Interviewer: This site on the outer membrane lipoprotein Blc poses a mixed chemical problem: its loops and strands set charged side chains beside greasy ones, and a binder has to suit both. We begin with a 69-residue helical minibinder.

The target is: MTDHPPLKTVADLKLPRYLGTWYEIARLPMRHEPEGCTDVSAHYTLLDNGNVGVTNRCRMDGEIEEASGEACAVDNDSARLEVSFLPKGLRWLPFAKGDYWVIQIAPDYSVSLVGSPDRKYLWLLAREPRLDATVQDHYLAAARLQGFDLSELIQTPHTGHLTA

The starting binder is: SKLLRLITLYFEIRYLLMIYEYKIDVAEEAGDKVAVARNKEMFRQLWRAKNKVSKMLVEQYDRDKAAAQ

Structure prediction before any mutation:
């Protein structure tokens, strides 16, 4: 276990407002989002069991890659989710789960900063595939204050969306 | 069964992904840029294969569930 203070998360996250599509603006490197992934997005829905349905998409080598998962709140805290991308029917298995903790959220739910409590993984998400650099810097500063090392931060390319 | 074969294949691919994660780490630590690039490409292909097999597995699971009703 690291010697970081406990990672602080958003108090009273409104899960219904968090649902829908998020575009990845930046991330820390991770093996399960390989280099070469562009146009990275996630779509969140509310499932009948109260958990969150997750659909992650990216473009790689000219093709769309998709992974489906399910997230559940830890200790009934919607800002601290545990995500499984195992296929439906296998998600009962106790491994291959990742932490998804919402560290900071814009008041209008337009920007979300998400990370793992060990500070190994980080995502900056927005409702549009672009984010003003000043706004991005504000959220990344919040990540640094909570102990994240951003020296290897990746700016996620978005090439398949037309804004006009 | 077809579902069992897909589950087996899925976990075989996940195991190979773990192996290539380790190989990438070792190559990075050694500063071997050629091995890093080679192992990352293999990881990417296995990752894409995992996604494809996962989709097939879910489709087969749903078919088997519907047939049992």
């Amino acid at each position: 276990m690291t010697d970081h203070p406990p990672l602080k998360t958003v108090a009273d996250l409104k899960l219904p407002r968090y649902l829908g599509t998020w575009y990845e603006i930046a991330r820390l490197p991770m093996r399960h989002e390989p280099e070469g992934c562009t146009d990275v997005s996630a779509h969140y829905t509310l499932l009948d069991n109260g958990n969150v349905g997750v659909t992650n998409r990216c473009r790689m080598d000219g093709e769309i890659e998709e992974a489906s998962g399910e997230a559940c709140a830890v200790d009934n805290d919607s800002a601290r989710l545990e995500v499984s991308f195992l296929p439906k029917g296998l998600r009962w298995l106790p491994f291959a789960k990742g932490d998804y903790w919402v560290i900071q959220i814009a008041p209008d739910y337009s920007v979300s900063l998400v990370g793992s409590p060990d500070r190994k993984y980080l995502w900056l998400l927005a409702r549009e595939p672009r984010l003003d650099a000043t706004v991005q810097d504000h959220y990344l500063a919040a990540a640094r204050l909570q102990g994240f090392d951003l020296s290897e931060l990746i700016q996620t390319p978005h090439t398949g969306h037309l804004t006009a | 069964s077809k579902l069992l074969r897909l589950i087996t294949l899925y976990f075989e691919i996940r195991y190979l992904l773990m192996i290539y994660e380790y190989k990438i780490d070792v190559a990075e630590e050694a500063g071997d840029k050629v091995a890093v690039a080679r192992n990352k490409e293999m990881f990417r292909q296995l990752w894409r294969a995992k996604n494809k097999v996962s989709k097939m597995l879910v489709e087969q699971y749903d078919r088997d569930k519907a047939a049992a009703q």

Designer: Every structure and binding outcome here is computed rather than measured. Each step changes the current lead, the best binder so far, and is compared with it.

Interviewer: Does I24D disrupt the binder's association with the target?

Designer: No, predicted association is about the same, so the start remains the lead. I24, on the binder's helix 1, rests against target R31, while aspartate finds no steady partner despite carrying the charge opposite to arginine's. Contacts with the target's greasy loop also reshuffle, with binder I7 taking over from binder F11 against target L90.

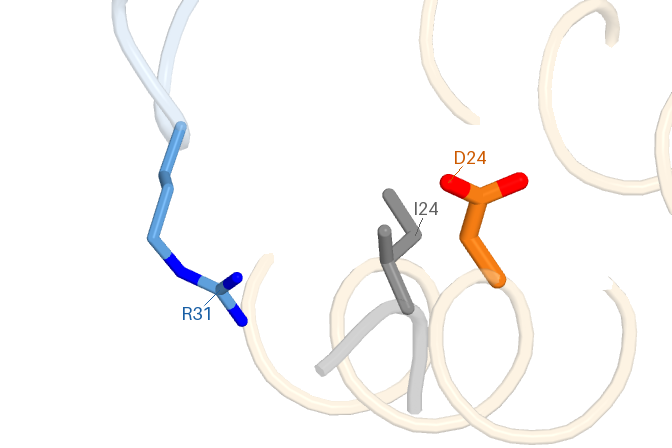
I24D beside target R31, with the old side chain gray, the new one orange and target residues blue. Throughout, dashed lines are the polar contacts of just the one model drawn; the text goes by what most predictions agree on, which may be fewer bonds.

Interviewer: Judge the D25W and R44Y variant: does binding drop?

Designer: No, predicted binding holds steady, and neither change is kept. The binder gives up salt bridges from D25 to target R31 and from R44 to target D61, and its W25 finds no lasting contact. In a shifted pose, Y44 on helix 2 hydrogen-bonds to target E65 and the M60 backbone, which may compensate.

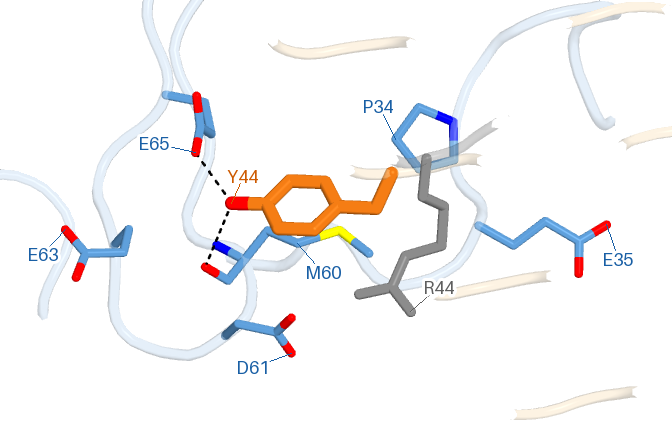
R44Y with target P34, M60, D61 and E65.

Interviewer: If we make F11D and V58L, do we lose affinity?

Designer: Yes, predicted affinity falls. In the lead, binder F11 lies against target L90 and F95, and binder V58 against P87 and K88. The variant has no reliable pose. A charge among greasy residues is a plausible cause, since aspartate is costly to pull out of water, but the changes are not separated.

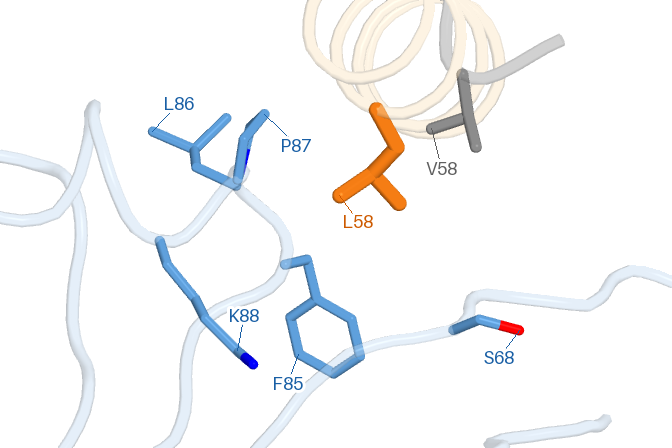
V58L with target P87 and K88.

Interviewer: Say whether E21S with R48K hurts or helps binding.

Designer: It helps in the prediction, and this becomes the current lead. Binder S21 keeps glutamate's contact with target R31 and adds a hydrogen bond, although binder E28 loses its salt bridge there. Binder R48 forms salt bridges with target D61, E63 and E65; lysine keeps the D61 bridge and leans on E65. Either change could supply the gain.

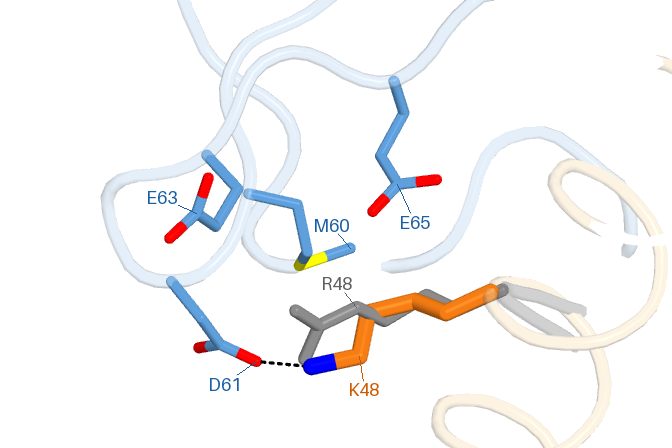
R48K with target M60, D61, E63 and E65.

Interviewer: Does the K48N and K50N variant show enhanced affinity over the current lead?

Designer: No, predicted affinity is greatly diminished, with no dependable pose. In the lead, K48 pairs with target D61, whereas K50 only grazes target H32. Neutral asparagine cannot form a salt bridge, so position 48 is the likelier cause.

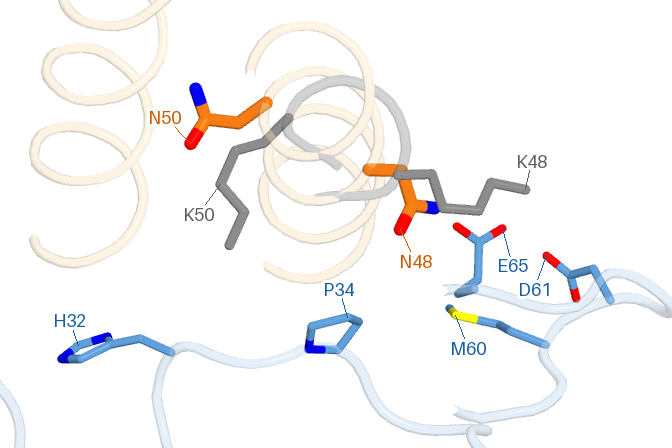
K48N and K50N with target H32, D61 and E65.

Interviewer: Do I7W and K48Y disrupt association?

Designer: Yes, modelled association is severely disrupted, and the binder's placement is uncertain. Tryptophan adds bulk where binder I7 meets target L90, and tyrosine removes the positive charge facing target D61. Either could be responsible.

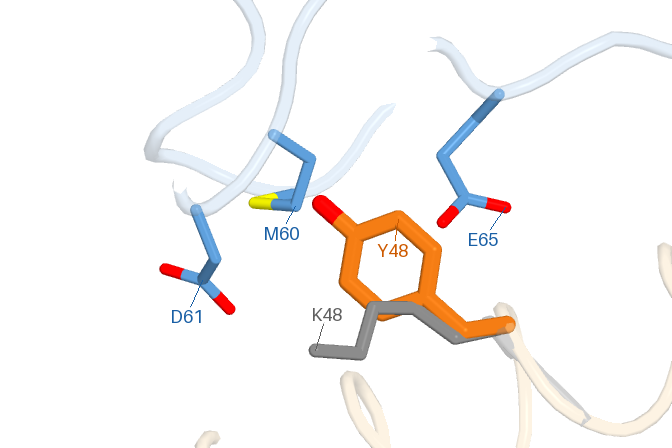
K48Y laid onto the earlier design's pose, with target M60, D61 and E65.

Interviewer: Judge F11Q alone: does binding drop?

Designer: Yes, predicted binding drops sharply, and no trustworthy pose emerges. The binder's phenylalanine sits against target L90 and F95. Polar glutamine is presumably a poor cover for those hydrocarbon side chains, and here the loss belongs to a single change.

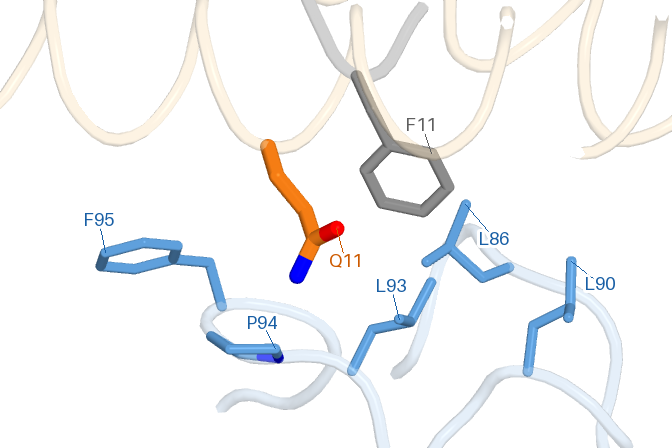
F11Q with target L86, L90, L93 and F95.

Interviewer: If we make I24A and F43D, do we lose affinity?

Designer: Yes, expected affinity falls steeply, without a credible pose. Binder F43 covers target R31, H32 and P34, and binder I24 also meets R31. Both changes remove nonpolar surface. Position 24 tolerates aspartate in the starting binder, so suspicion falls mainly on trading the ring at 43 for a charge.

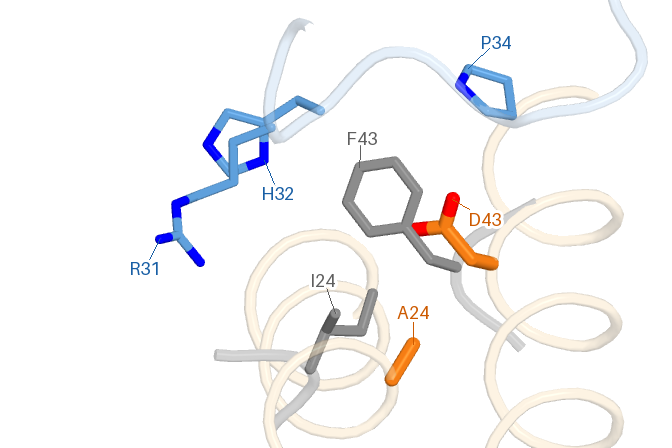
F43D and I24A with target R31, H32 and P34.

Interviewer: Say whether K48F hurts or helps.

Designer: It hurts predicted binding badly. Phenylalanine touches target M60 and E65 but cannot replace lysine's salt bridge to D61. Nearby, binder F43 loses target P34, and binder W47 loses C37 and M60. Arginine and lysine both serve at 48, while every neutral replacement appears in a much poorer variant, suggesting that this acidic patch favors a positive charge.

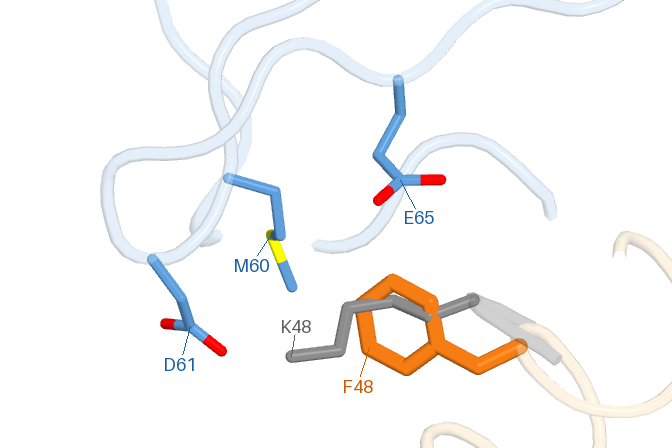
K48F with target M60, D61 and E65.

Interviewer: Does S54L enhance affinity over the current lead?

Designer: No, computed affinity is diminished. Serine, on helix 2, only brushes target P87, and leucine only brushes F85 and L86. The pose shifts, and although new contacts form, binder F11 leaves target L90 and binder S21 loses its hydrogen bond to R31. The extra bulk may nudge the helices out of position.

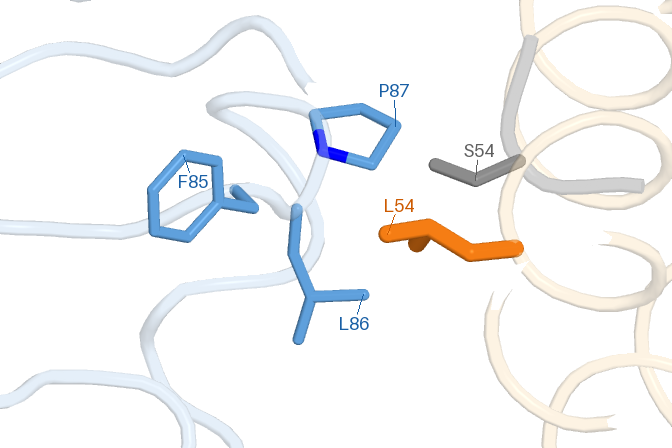
S54L with target F85, L86 and P87.

Interviewer: Does W47M disrupt association?

Designer: Yes, predicted association is weakened. Binder W47 hydrogen-bonds to the backbone of target H32 and spreads across P34, C37, C58, M60 and E65. Methionine touches only H32. It is hydrophobic but lacks the broad ring and its NH donor, which probably explains the loss.

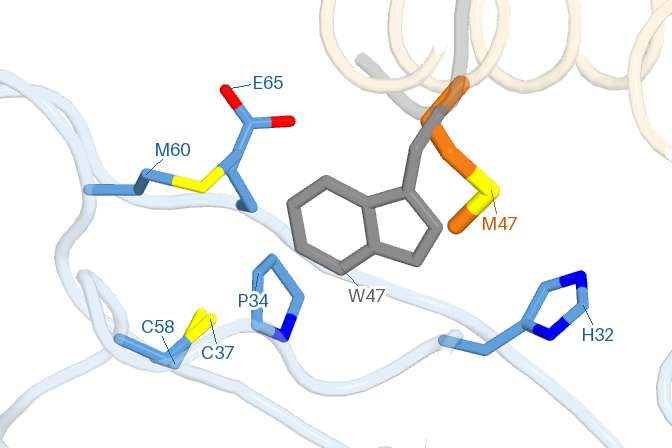
W47M with target H32, P34, C37, C58, M60 and E65.

Interviewer: Judge S21D with W47T: does binding drop?

Designer: Yes, it drops a long way in the prediction, leaving no pose to rely on. Threonine is probably too small to fill tryptophan's place. Aspartate also replaces the serine that hydrogen-bonds to target R31, and its share of the loss is unknown.

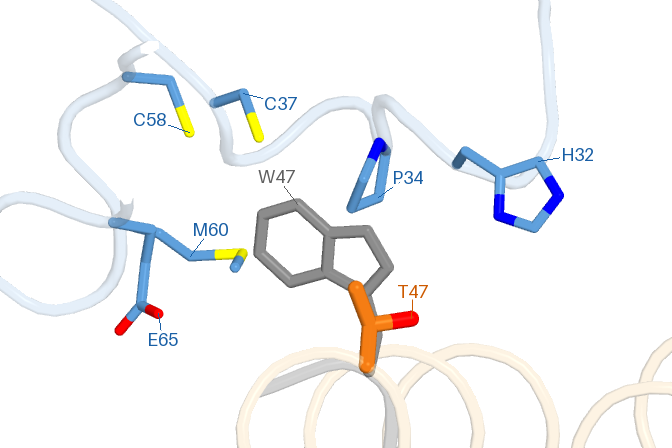
W47T with target H32, P34, M60 and E65.

Interviewer: If we make S21F and K40N, do we lose affinity?

Designer: Yes, modelled affinity falls heavily. Phenylalanine puts a large ring where serine bonds to target R31, and asparagine removes the charge that pairs with target E35. Crowding and lost polar contacts are both plausible, but the pose is too uncertain to tell.

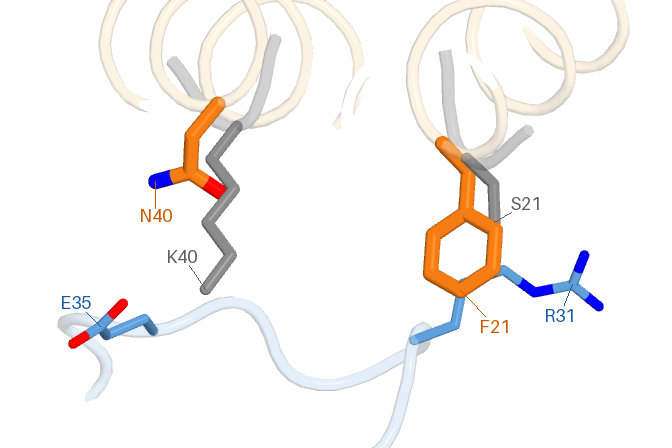
S21F and K40N with target R31 and E35.

Interviewer: Say whether R14S with S54L hurts or helps.

Designer: It hurts predicted binding. Binder R14 rests on target L86, while serine there has no steady partner. Binder L54 now settles against target F85, but the pose shifts, separating binder Y10 from target P87 and binder F11 from L90. S54L alone is also unfavorable, so R14S need not be the cause.

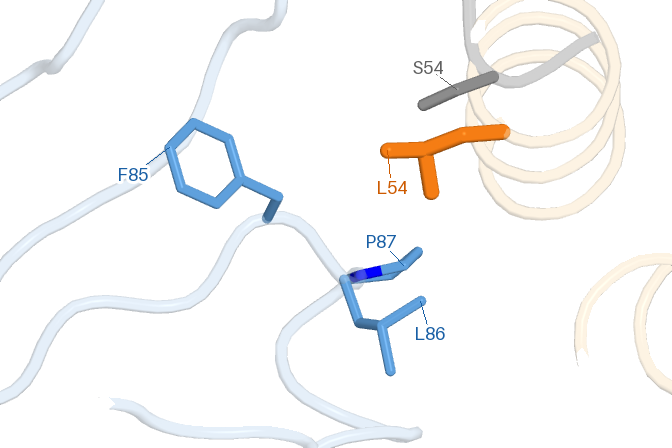
S54L with target F85, L86 and P87.

Interviewer: Does the F11S and K40H variant show enhanced affinity over the current lead?

Designer: No, predicted affinity is much diminished, and the binder has no convincing placement. Small, polar serine is unlikely to cover target L90 and F95 as phenylalanine does, which fits the poorer variants with aspartate or glutamine there. Histidine, mostly uncharged at neutral pH, may also forfeit lysine's salt bridge to target E35, so both changes could contribute.

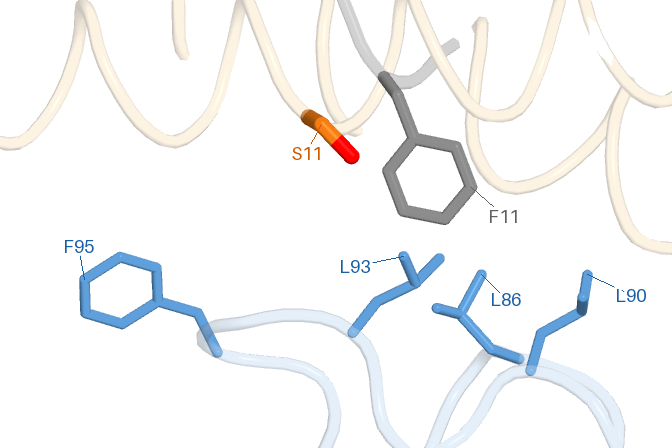
F11S with target L86, L90, L93 and F95.

Interviewer: Do R44I and V58Q disrupt association?

Designer: No, predicted association is promoted, and both changes carry forward into the current lead. Isoleucine gives up arginine's salt bridge to target D61 and lies against nonpolar P34 and M60. Glutamine keeps valine's contacts with target P87 and K88 and adds a hydrogen bond to R91. Both seem suited to their surroundings, and since they arrive together, neither gets sole credit.

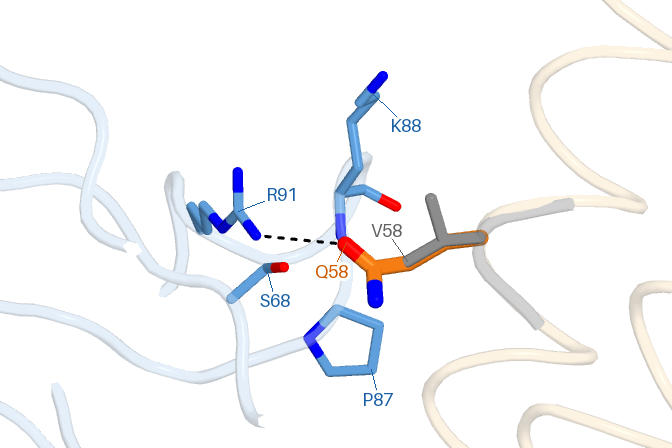
V58Q with target P87, K88 and R91.

Interviewer: Judge the Q58N variant: does binding drop?

Designer: No, predicted binding climbs, making this the current lead. Asparagine carries the same amide as glutamine on a side chain one carbon shorter. It lets go of target P87 and R91, stays against K88 and hydrogen-bonds to that residue's backbone. Elsewhere, binder D62 now presses against target K88, and binder W47 against target H32. The shorter reach may place the amide better for this loop, with less flexibility to give up on binding.

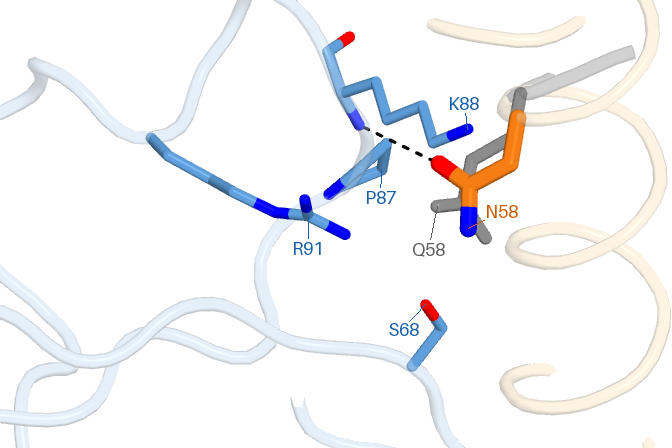
Q58N with target P87, K88 and R91.

Interviewer: If we make R14M and Y61F, do we lose affinity?

Designer: No, predicted affinity is kept at about the same level, and the lead stays as it is. Methionine loses arginine's contact with target L86 and finds no lasting replacement. Binder F61 lies against target K88 and G89 just as tyrosine does. This suggests that neither the arginine at 14 nor the hydroxyl at 61 is essential, although the two changes could offset each other.

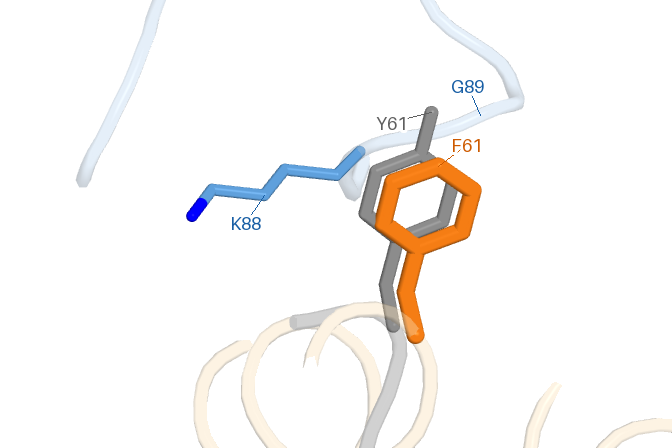
Y61F with target K88 and G89.

Interviewer: Which design comes out best overall?

Designer: The lead after Q58N. It differs from the start by E21S, R44I, R48K and V58N, ranks far above it in predicted binding, and has a confidently modelled interface.

Its sequence is: SKLLRLITLYFEIRYLLMIYSYKIDVAEEAGDKVAVARNKEMFIQLWKAKNKVSKMLNEQYDRDKAAAQ

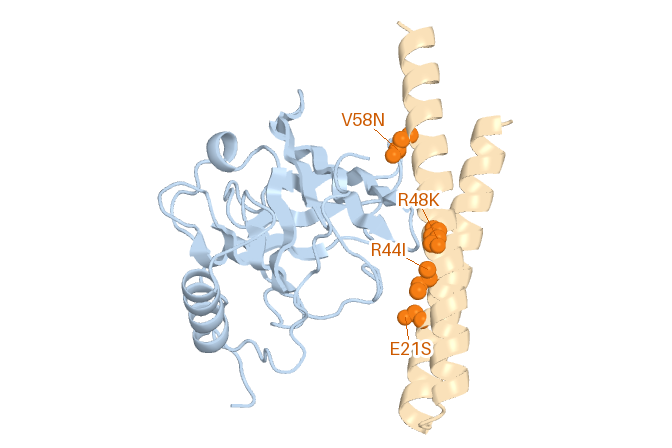
The whole final complex, with the target pale blue, the binder pale orange and the side chains that differ from the start as orange spheres.

Interviewer: What does this target want from a binder?

Designer: The predictions favor aromatic anchors and a well-placed positive charge. Single changes make the clearest case for three binder positions: phenylalanine at 11 against target L90 and F95, tryptophan at 47 reaching from the target's H32 backbone across to M60, and a basic side chain at 48 facing target D61. Phenylalanine at 43, over target R31 and H32, probably belongs with them, though that rests on a paired change.

Around those anchors, the predictions favor asparagine at binder position 58, bonded to the target's K88 backbone. Serine at 21 beside target R31 and isoleucine at 44 against target P34 and M60 also belong to improved variants, each alongside another change. The choices to avoid are polar side chains at 11, an acid at 43, smaller replacements for the tryptophan at 47, neutral residues at 48, and leucine at 54, which shifts the modelled pose in both variants that carry it.